Engineer: The target is a bacterial secretion system C-terminal sorting domain-containing protein.

Target sequence: MYQNYPNPFNPSTTLRYSIPKESVVKLKIYNLLGKEVASLVNNSQPAGVYKYSFDGSNLSSGIYFIYLQAGDFVQTRKMTLLK

Starting binder sequence: GKHKSFAERAAEEIEKAGEKAMHDAEKAGASPREIAERVAKTLERTYNKMLKKAKKKSAKAAREVEERRPNLPFAIKMLYRAMRDEGKGPLEVD

Modelled complex:
């Protein structure tokens, strides 16, 4: 999973990842307290490259985490919303 | 409307305290594990402080703050992974 761009962001950023084989994918955004604030993907996806726009308009400025799970693989990236 | 509850303000205070702890630990050159642990300790301490204040106000306020308890086991893992991989190039799913 790539670092989101732009970062810091206001109010939108692009999330990008590639998967080499069909996997059950979960792409979620959490705040620092571990609360899910968005769920962008929660389904099986074929091999490929994926891009999603994330809109933070209804969130407070602060630190958020991009959580990607593809099968057993888990990645997390930190992103910063600066309004 | 525009009025935030005590519990909403408490959640914001807990989050701000954790962010400050993260930045302070990063400036001090702490390892990813140390950053995650220090942030988690700060979240827990600040939560307990806000819960104490809520109990002095009302049982309702206390319940509302308890509903906003940080998920520390999950937050620690998430923080560790994010800190470990910060500044590195693309991470690809294998």
């Amino acid at each position: 999973m790539y670092q989101n761009y732009p970062n810091p962001f206001n109010p939108s950023t692009t999330l990008r990842y590639s998967i080499p084989k069909e996997s059950v994918v979960k792409l979620k955004i959490y705040n620092l307290l571990g609360k899910e604030v968005a769920s962008l993907v929660n389904n099986s996806q074929p091999a490929g490259v994926y891009k999603y726009s994330f809109d933070g308009s209804n969130l407070s400025s602060g630190i958020y985490f991009i959580y990607l799970q593809a099968g057993d693989f888990v990645q997390t990236r930190k992103m910063t919303l600066l309004k | 409307g525009k009025h935030k509850s005590f519990a909403e303000r408490a959640a914001e205070e807990i989050e701000k305290a954790g962010e400050k702890a993260m930045h302070d630990a990063e400036k001090a050159g702490a390892s990813p594990r140390e950053i995650a642990e220090r942030v988690a300790k700060t979240l827990e301490r600040t939560y307990n402080k806000m819960l104490k204040k809520a109990k002095k106000k009302s049982a309702k306020a206390a319940r509302e703050v308890e509903e906003r308890r940080p998920n520390l086991p999950f937050a620690i893992k998430m923080l560790y992974r994010a800190m470990r991989d910060e500044g590195k190039g693309p991470l690809e799913v294998d």

Analyst: All structures and binding outcomes here are computational predictions, and none has been measured.

Engineer: Is the binder mutant E15D/V39I worse at binding than the starting design?

Analyst: Yes, it is predicted to be worse, so the start remains our template, the best design so far. In helix 1, E15 rests against target L33, which the shorter aspartate only grazes. In helix 2, I39 gains contact with target L32, but binder L79 loses it. Either mutation could be responsible.

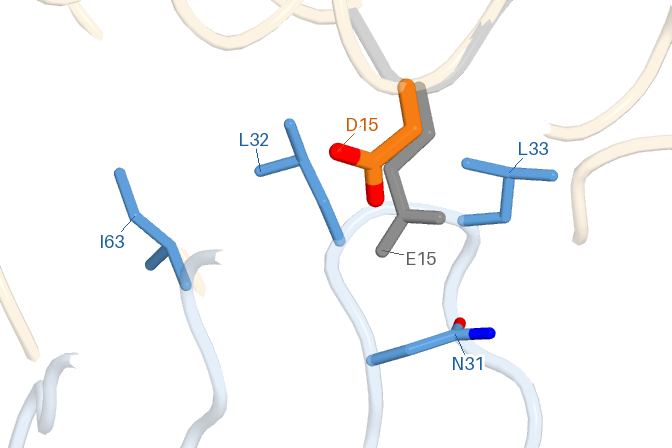
E15D near target L32 and L33, with the old side chain gray, the new one orange and target residues blue. These views use one predicted model apiece and draw its polar contacts as dashes; the text follows the consensus of the predictions, so the two can differ.

Engineer: Would you expect G18L to help the binder engage the target?

Analyst: No, it is predicted to hinder engagement severely. G18 in helix 1 just brushes target L32. Leucine makes fuller contact, but binder L79 loses its own contact with that residue. Glycine may leave room that the target's leucine needs.

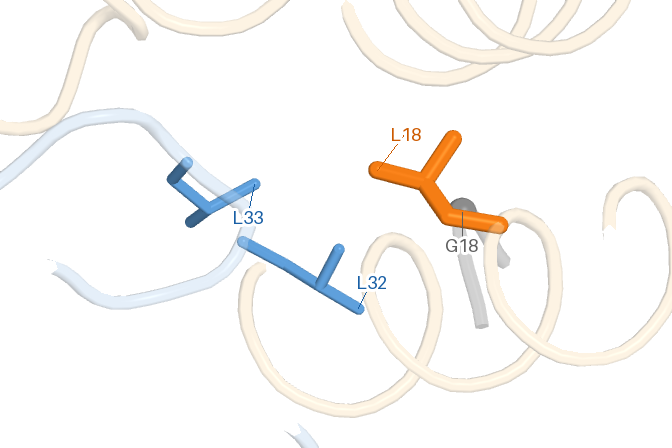
G18L beside target L32 and L33.

Engineer: Relative to the template, is E15L a tighter or a looser binder?

Analyst: Neither; predicted affinity is about the same. Leucine extends the contact from target L33 to N31 and L32, and binder F74 picks up target G34. A nonpolar side chain seems suited to those leucines, yet the extra contacts bring no clear gain.

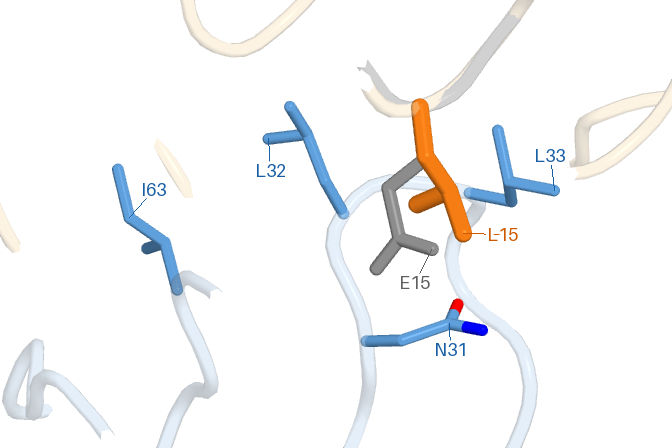
E15L with target N31, L32, L33 and I63.

Engineer: Does A75G/R81S improve recognition of the target?

Analyst: No, predicted recognition worsens greatly. Both sit in helix 4. R81 lies against target V74, whereas serine only skims target T76. Position 75 makes little contact either way, but glycine may destabilize the helix. Binder L79 and M83 also lose target L32 and K78, respectively, though other contacts form.

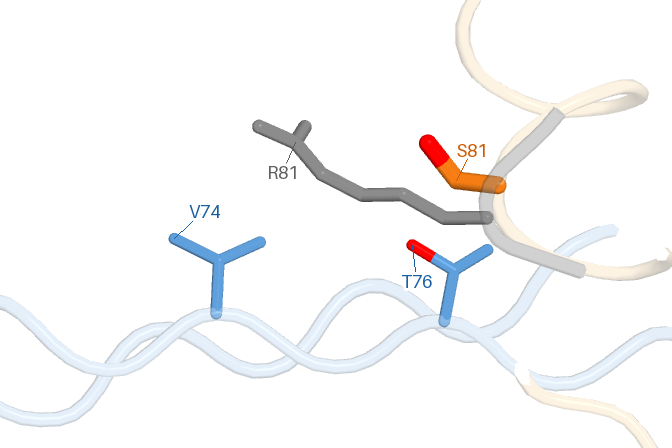
R81S near target V74 and T76.

Engineer: What consequence does A82L/V93M have for binding?

Analyst: Modelled binding becomes much weaker. In helix 4, A82 sits against target F65 and T76; leucine keeps T76 but trades F65 for target R77 and K78. In the tail, M93 meets the same target residues as valine: I19, P20, A70 and F73. Binder F74 and M78 lose target Y67 and Y30, respectively, so I suspect crowding along helix 4, though neither mutation is isolated.

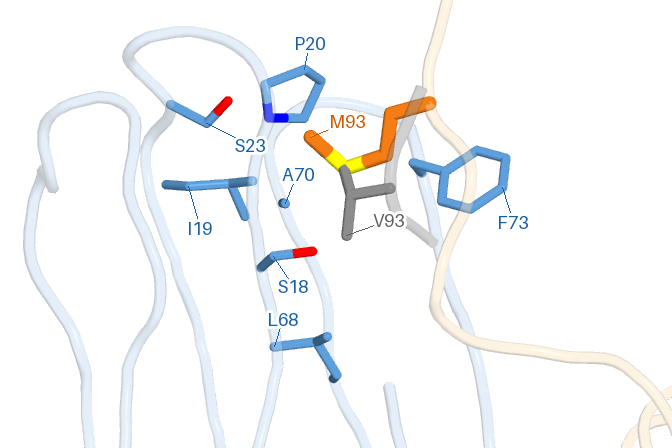
V93M among target I19, P20, A70 and F73.

Engineer: What's E15K likely to do to binding?

Analyst: Likely nothing, according to the prediction. Lysine gives up glutamate's packing against target L33 and only grazes target L32, L33 and S60. Tolerating a charge reversal suggests that this position does not need an acid.

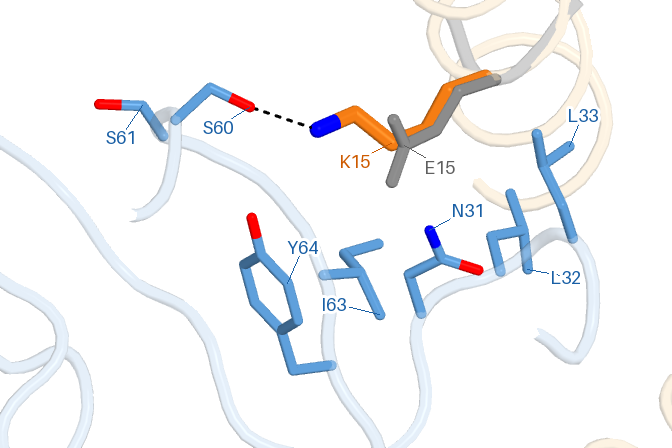
E15K near target L32, L33 and S60.

Engineer: Is K88H/P90A worse at binding than the template?

Analyst: No, they are predicted to be comparable. In the tail, H88 loses the backbone hydrogen bond that K88 makes to target R77, while alanine preserves proline's contact with target Y2. Binder D85 also loses its backbone bond to target R77, so those bonds appear dispensable here.

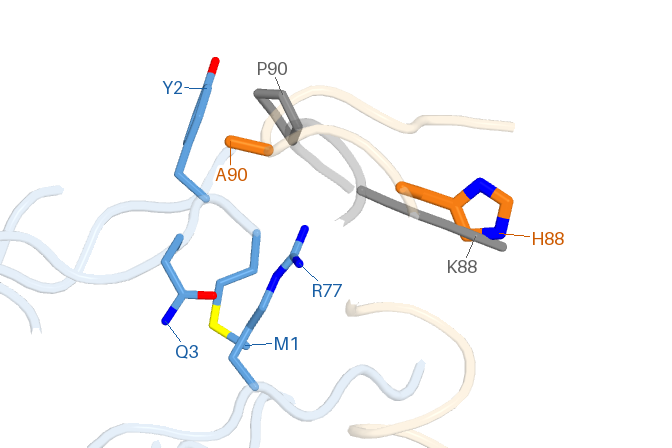
K88H and P90A with target M1, Y2, Q3 and R77.

Engineer: Would you expect L79I to help engagement?

Analyst: Yes, it is predicted to help, and this mutant becomes the template. Like leucine, isoleucine at this helix 4 position contacts target L32 and F65. Elsewhere, binder E26 gains a salt bridge to target K78, while binder M22 loses target I63 and K78. Branching nearer the backbone may fit this hydrophobic patch better and subtly reseat the helices.

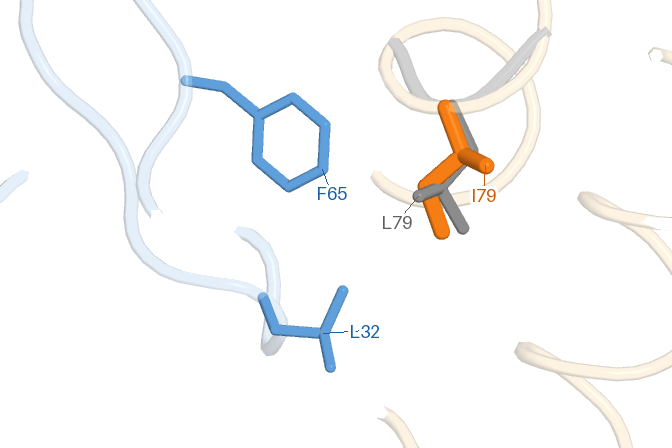
L79I beside target L32 and F65.

Engineer: Against that template, is I79W/R81Y tighter or looser?

Analyst: Far looser, by prediction. Tryptophan still reaches target L32 and F65, but binder V39 loses target L32, perhaps because the large ring crowds the patch. Tyrosine gives up arginine's contact with target V74 and hardly reaches target T76. Both could contribute.

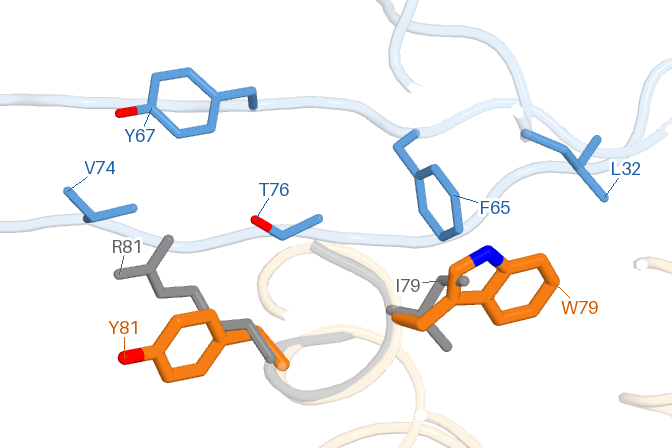
I79W and R81Y with target L32, F65, V74 and T76.

Engineer: Does E15L/P90H confer improved recognition?

Analyst: Yes, predicted recognition improves, and both mutations join L79I in the template. L15 again spreads from target L33 to N31 and L32, while histidine retains proline's contact with target Y2. Nearby, binder L91 gains contact with target R77, and binder E92 forms a backbone hydrogen bond to target Q75. E15L alone is neutral in the starting design, which hints at a role for histidine, but the gain may depend on the combination.

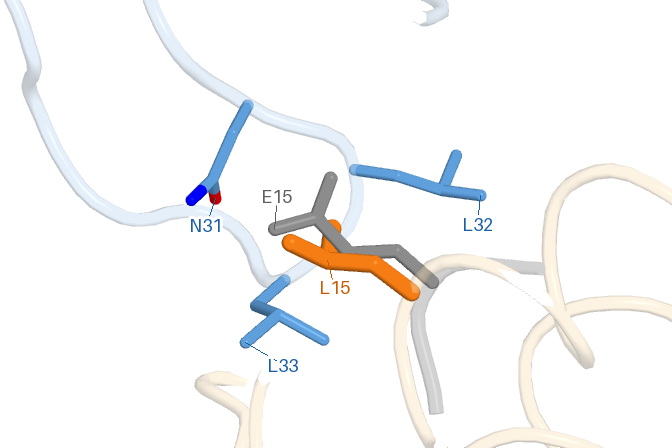
E15L beside target N31, L32 and L33.

Engineer: What does A75V do to binding?

Analyst: Computed binding is essentially unchanged, so the template keeps alanine. A75 lightly brushes target L32, L33 and G34, whereas valine settles against L33. Target L32 gains binder L43 but loses binder M78, so the changes may offset each other.

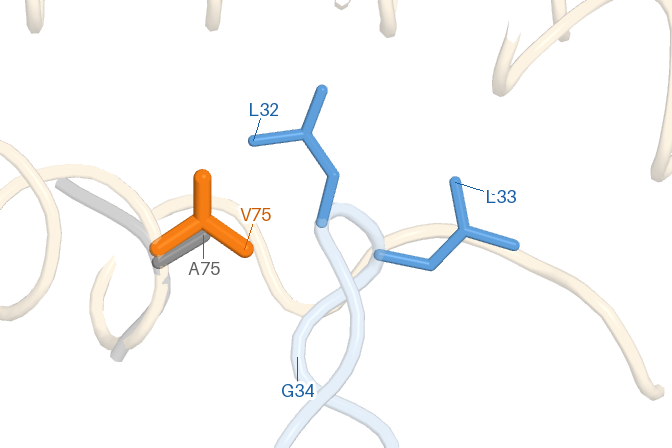
A75V near target L32, L33 and G34.

Engineer: What's E86P/H90P likely to do?

Analyst: It is expected to diminish binding. In the loop after helix 4, P86 cannot make glutamate's salt bridge to target K78, and P90 has only a glancing contact with target Y2 compared with histidine. The tail also loses backbone hydrogen bonds to target R77 and M1. Both the missing charge and the prolines' rigidity could matter.

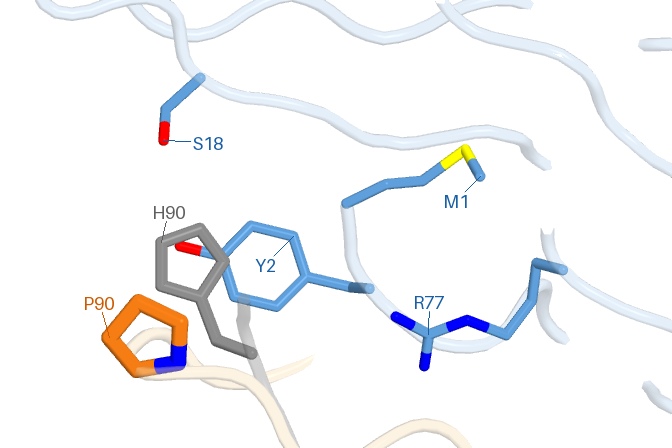
H90P with target M1, Y2, S18 and R77.

Engineer: Is R69Q/L91Q worse at binding than the template?

Analyst: Yes, far worse in the prediction. Loop residue R69 makes a backbone hydrogen bond to target K35, while Q69 has no lasting contact, and neighboring binder P70 and N71 lose target L33. Q91 still hydrogen-bonds to target M1 and Q75 but lacks leucine's packing against target R77. Release of the loop around position 69 is a plausible cause, though the paired mutations leave that open.

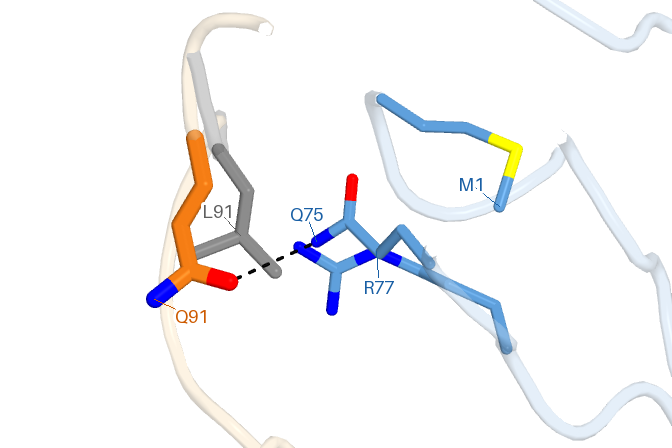
L91Q beside target M1, Q75 and R77.

Engineer: Would you expect F74W/R81H to help engagement?

Analyst: No, it is predicted to hinder it. In helix 4, tryptophan meets the same target residues as phenylalanine, Y30, G34 and Y67, so its bulk adds no partner. Histidine loses arginine's contact with target V74, and binder M78 loses target L32. As with serine and tyrosine at 81, a second mutation prevents a clean attribution.

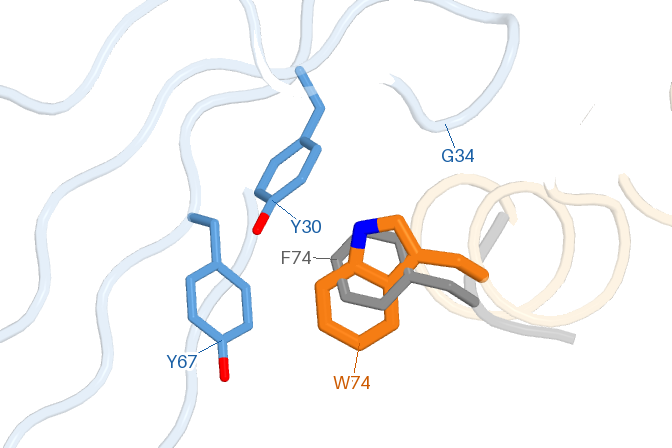
F74W among target Y30, G34 and Y67.

Engineer: Is R69P/E86L tighter or looser than the template?

Analyst: Much looser, as modelled, and the binder shifts on the target. Neither new residue holds a stable contact, so the backbone bond to target K35 and this salt bridge to target K78 disappear. Binder E19 also loses its hydrogen bond to the backbone of target I63. The original loop residues may help hold the binder in position.

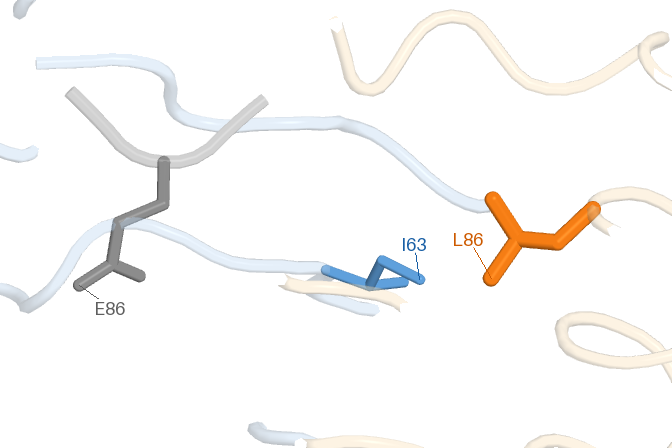
E86L with target I63, the old binder overlaid on the new pose.

Engineer: Does L91K improve recognition?

Analyst: No; predicted recognition is about the same, and the template stays. Lysine loses leucine's backbone bonds to target M1 and Q75 and its packing against target R77, and binder E92 loses its bond to target Q75. The contacts do not explain why this costs so little.

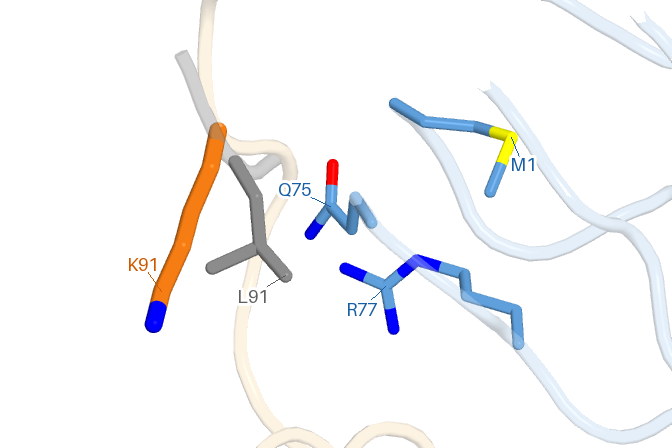
L91K near target M1, Q75 and R77.

Engineer: Which design is best overall?

Analyst: The one carrying E15L/L79I/P90H. It is predicted to bind far better than the start, with a confidently modelled interface.

Final sequence: GKHKSFAERAAEEILKAGEKAMHDAEKAGASPREIAERVAKTLERTYNKMLKKAKKKSAKAAREVEERRPNLPFAIKMIYRAMRDEGKGHLEVD

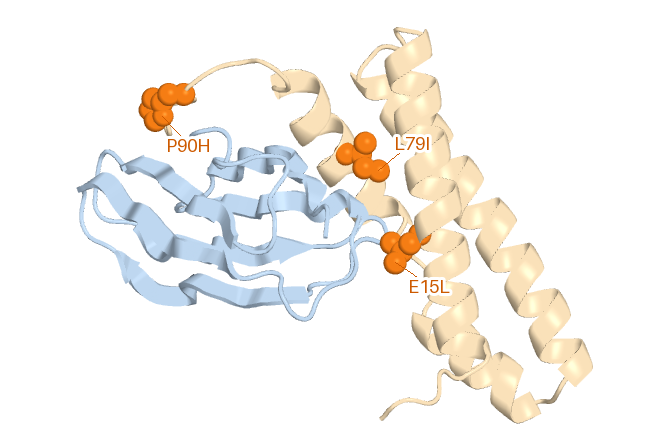
The final complex, with the target pale blue, the binder pale orange and the side chains of E15L/L79I/P90H as orange spheres.

Engineer: What does this target want from a binder?

Analyst: The predictions favor closely fitted hydrophobic side chains around target L32, L33, Y30 and F65. Binder I14, L15, F74, M78 and I79 cover that surface, and isoleucine at 79 is the only improvement shown on its own. Leucine at 15 and histidine at 90 are favored as a pair.

Around that core, they favor keeping binder E19 against the backbone of target I63, acidic E26 and E86 beside target K78, R69 near target K35, and R81 along target V74. That advice rests on modelled contacts and paired mutations, so it is less certain.

They disfavor leucine in place of G18 and, with the same caution about pairs, extra bulk at 74, 79 or 82, glycine at 75, and proline at 69 or 86. Fit appears to matter more than added contact, since a larger side chain can touch more of the target while costing a neighbor its hold.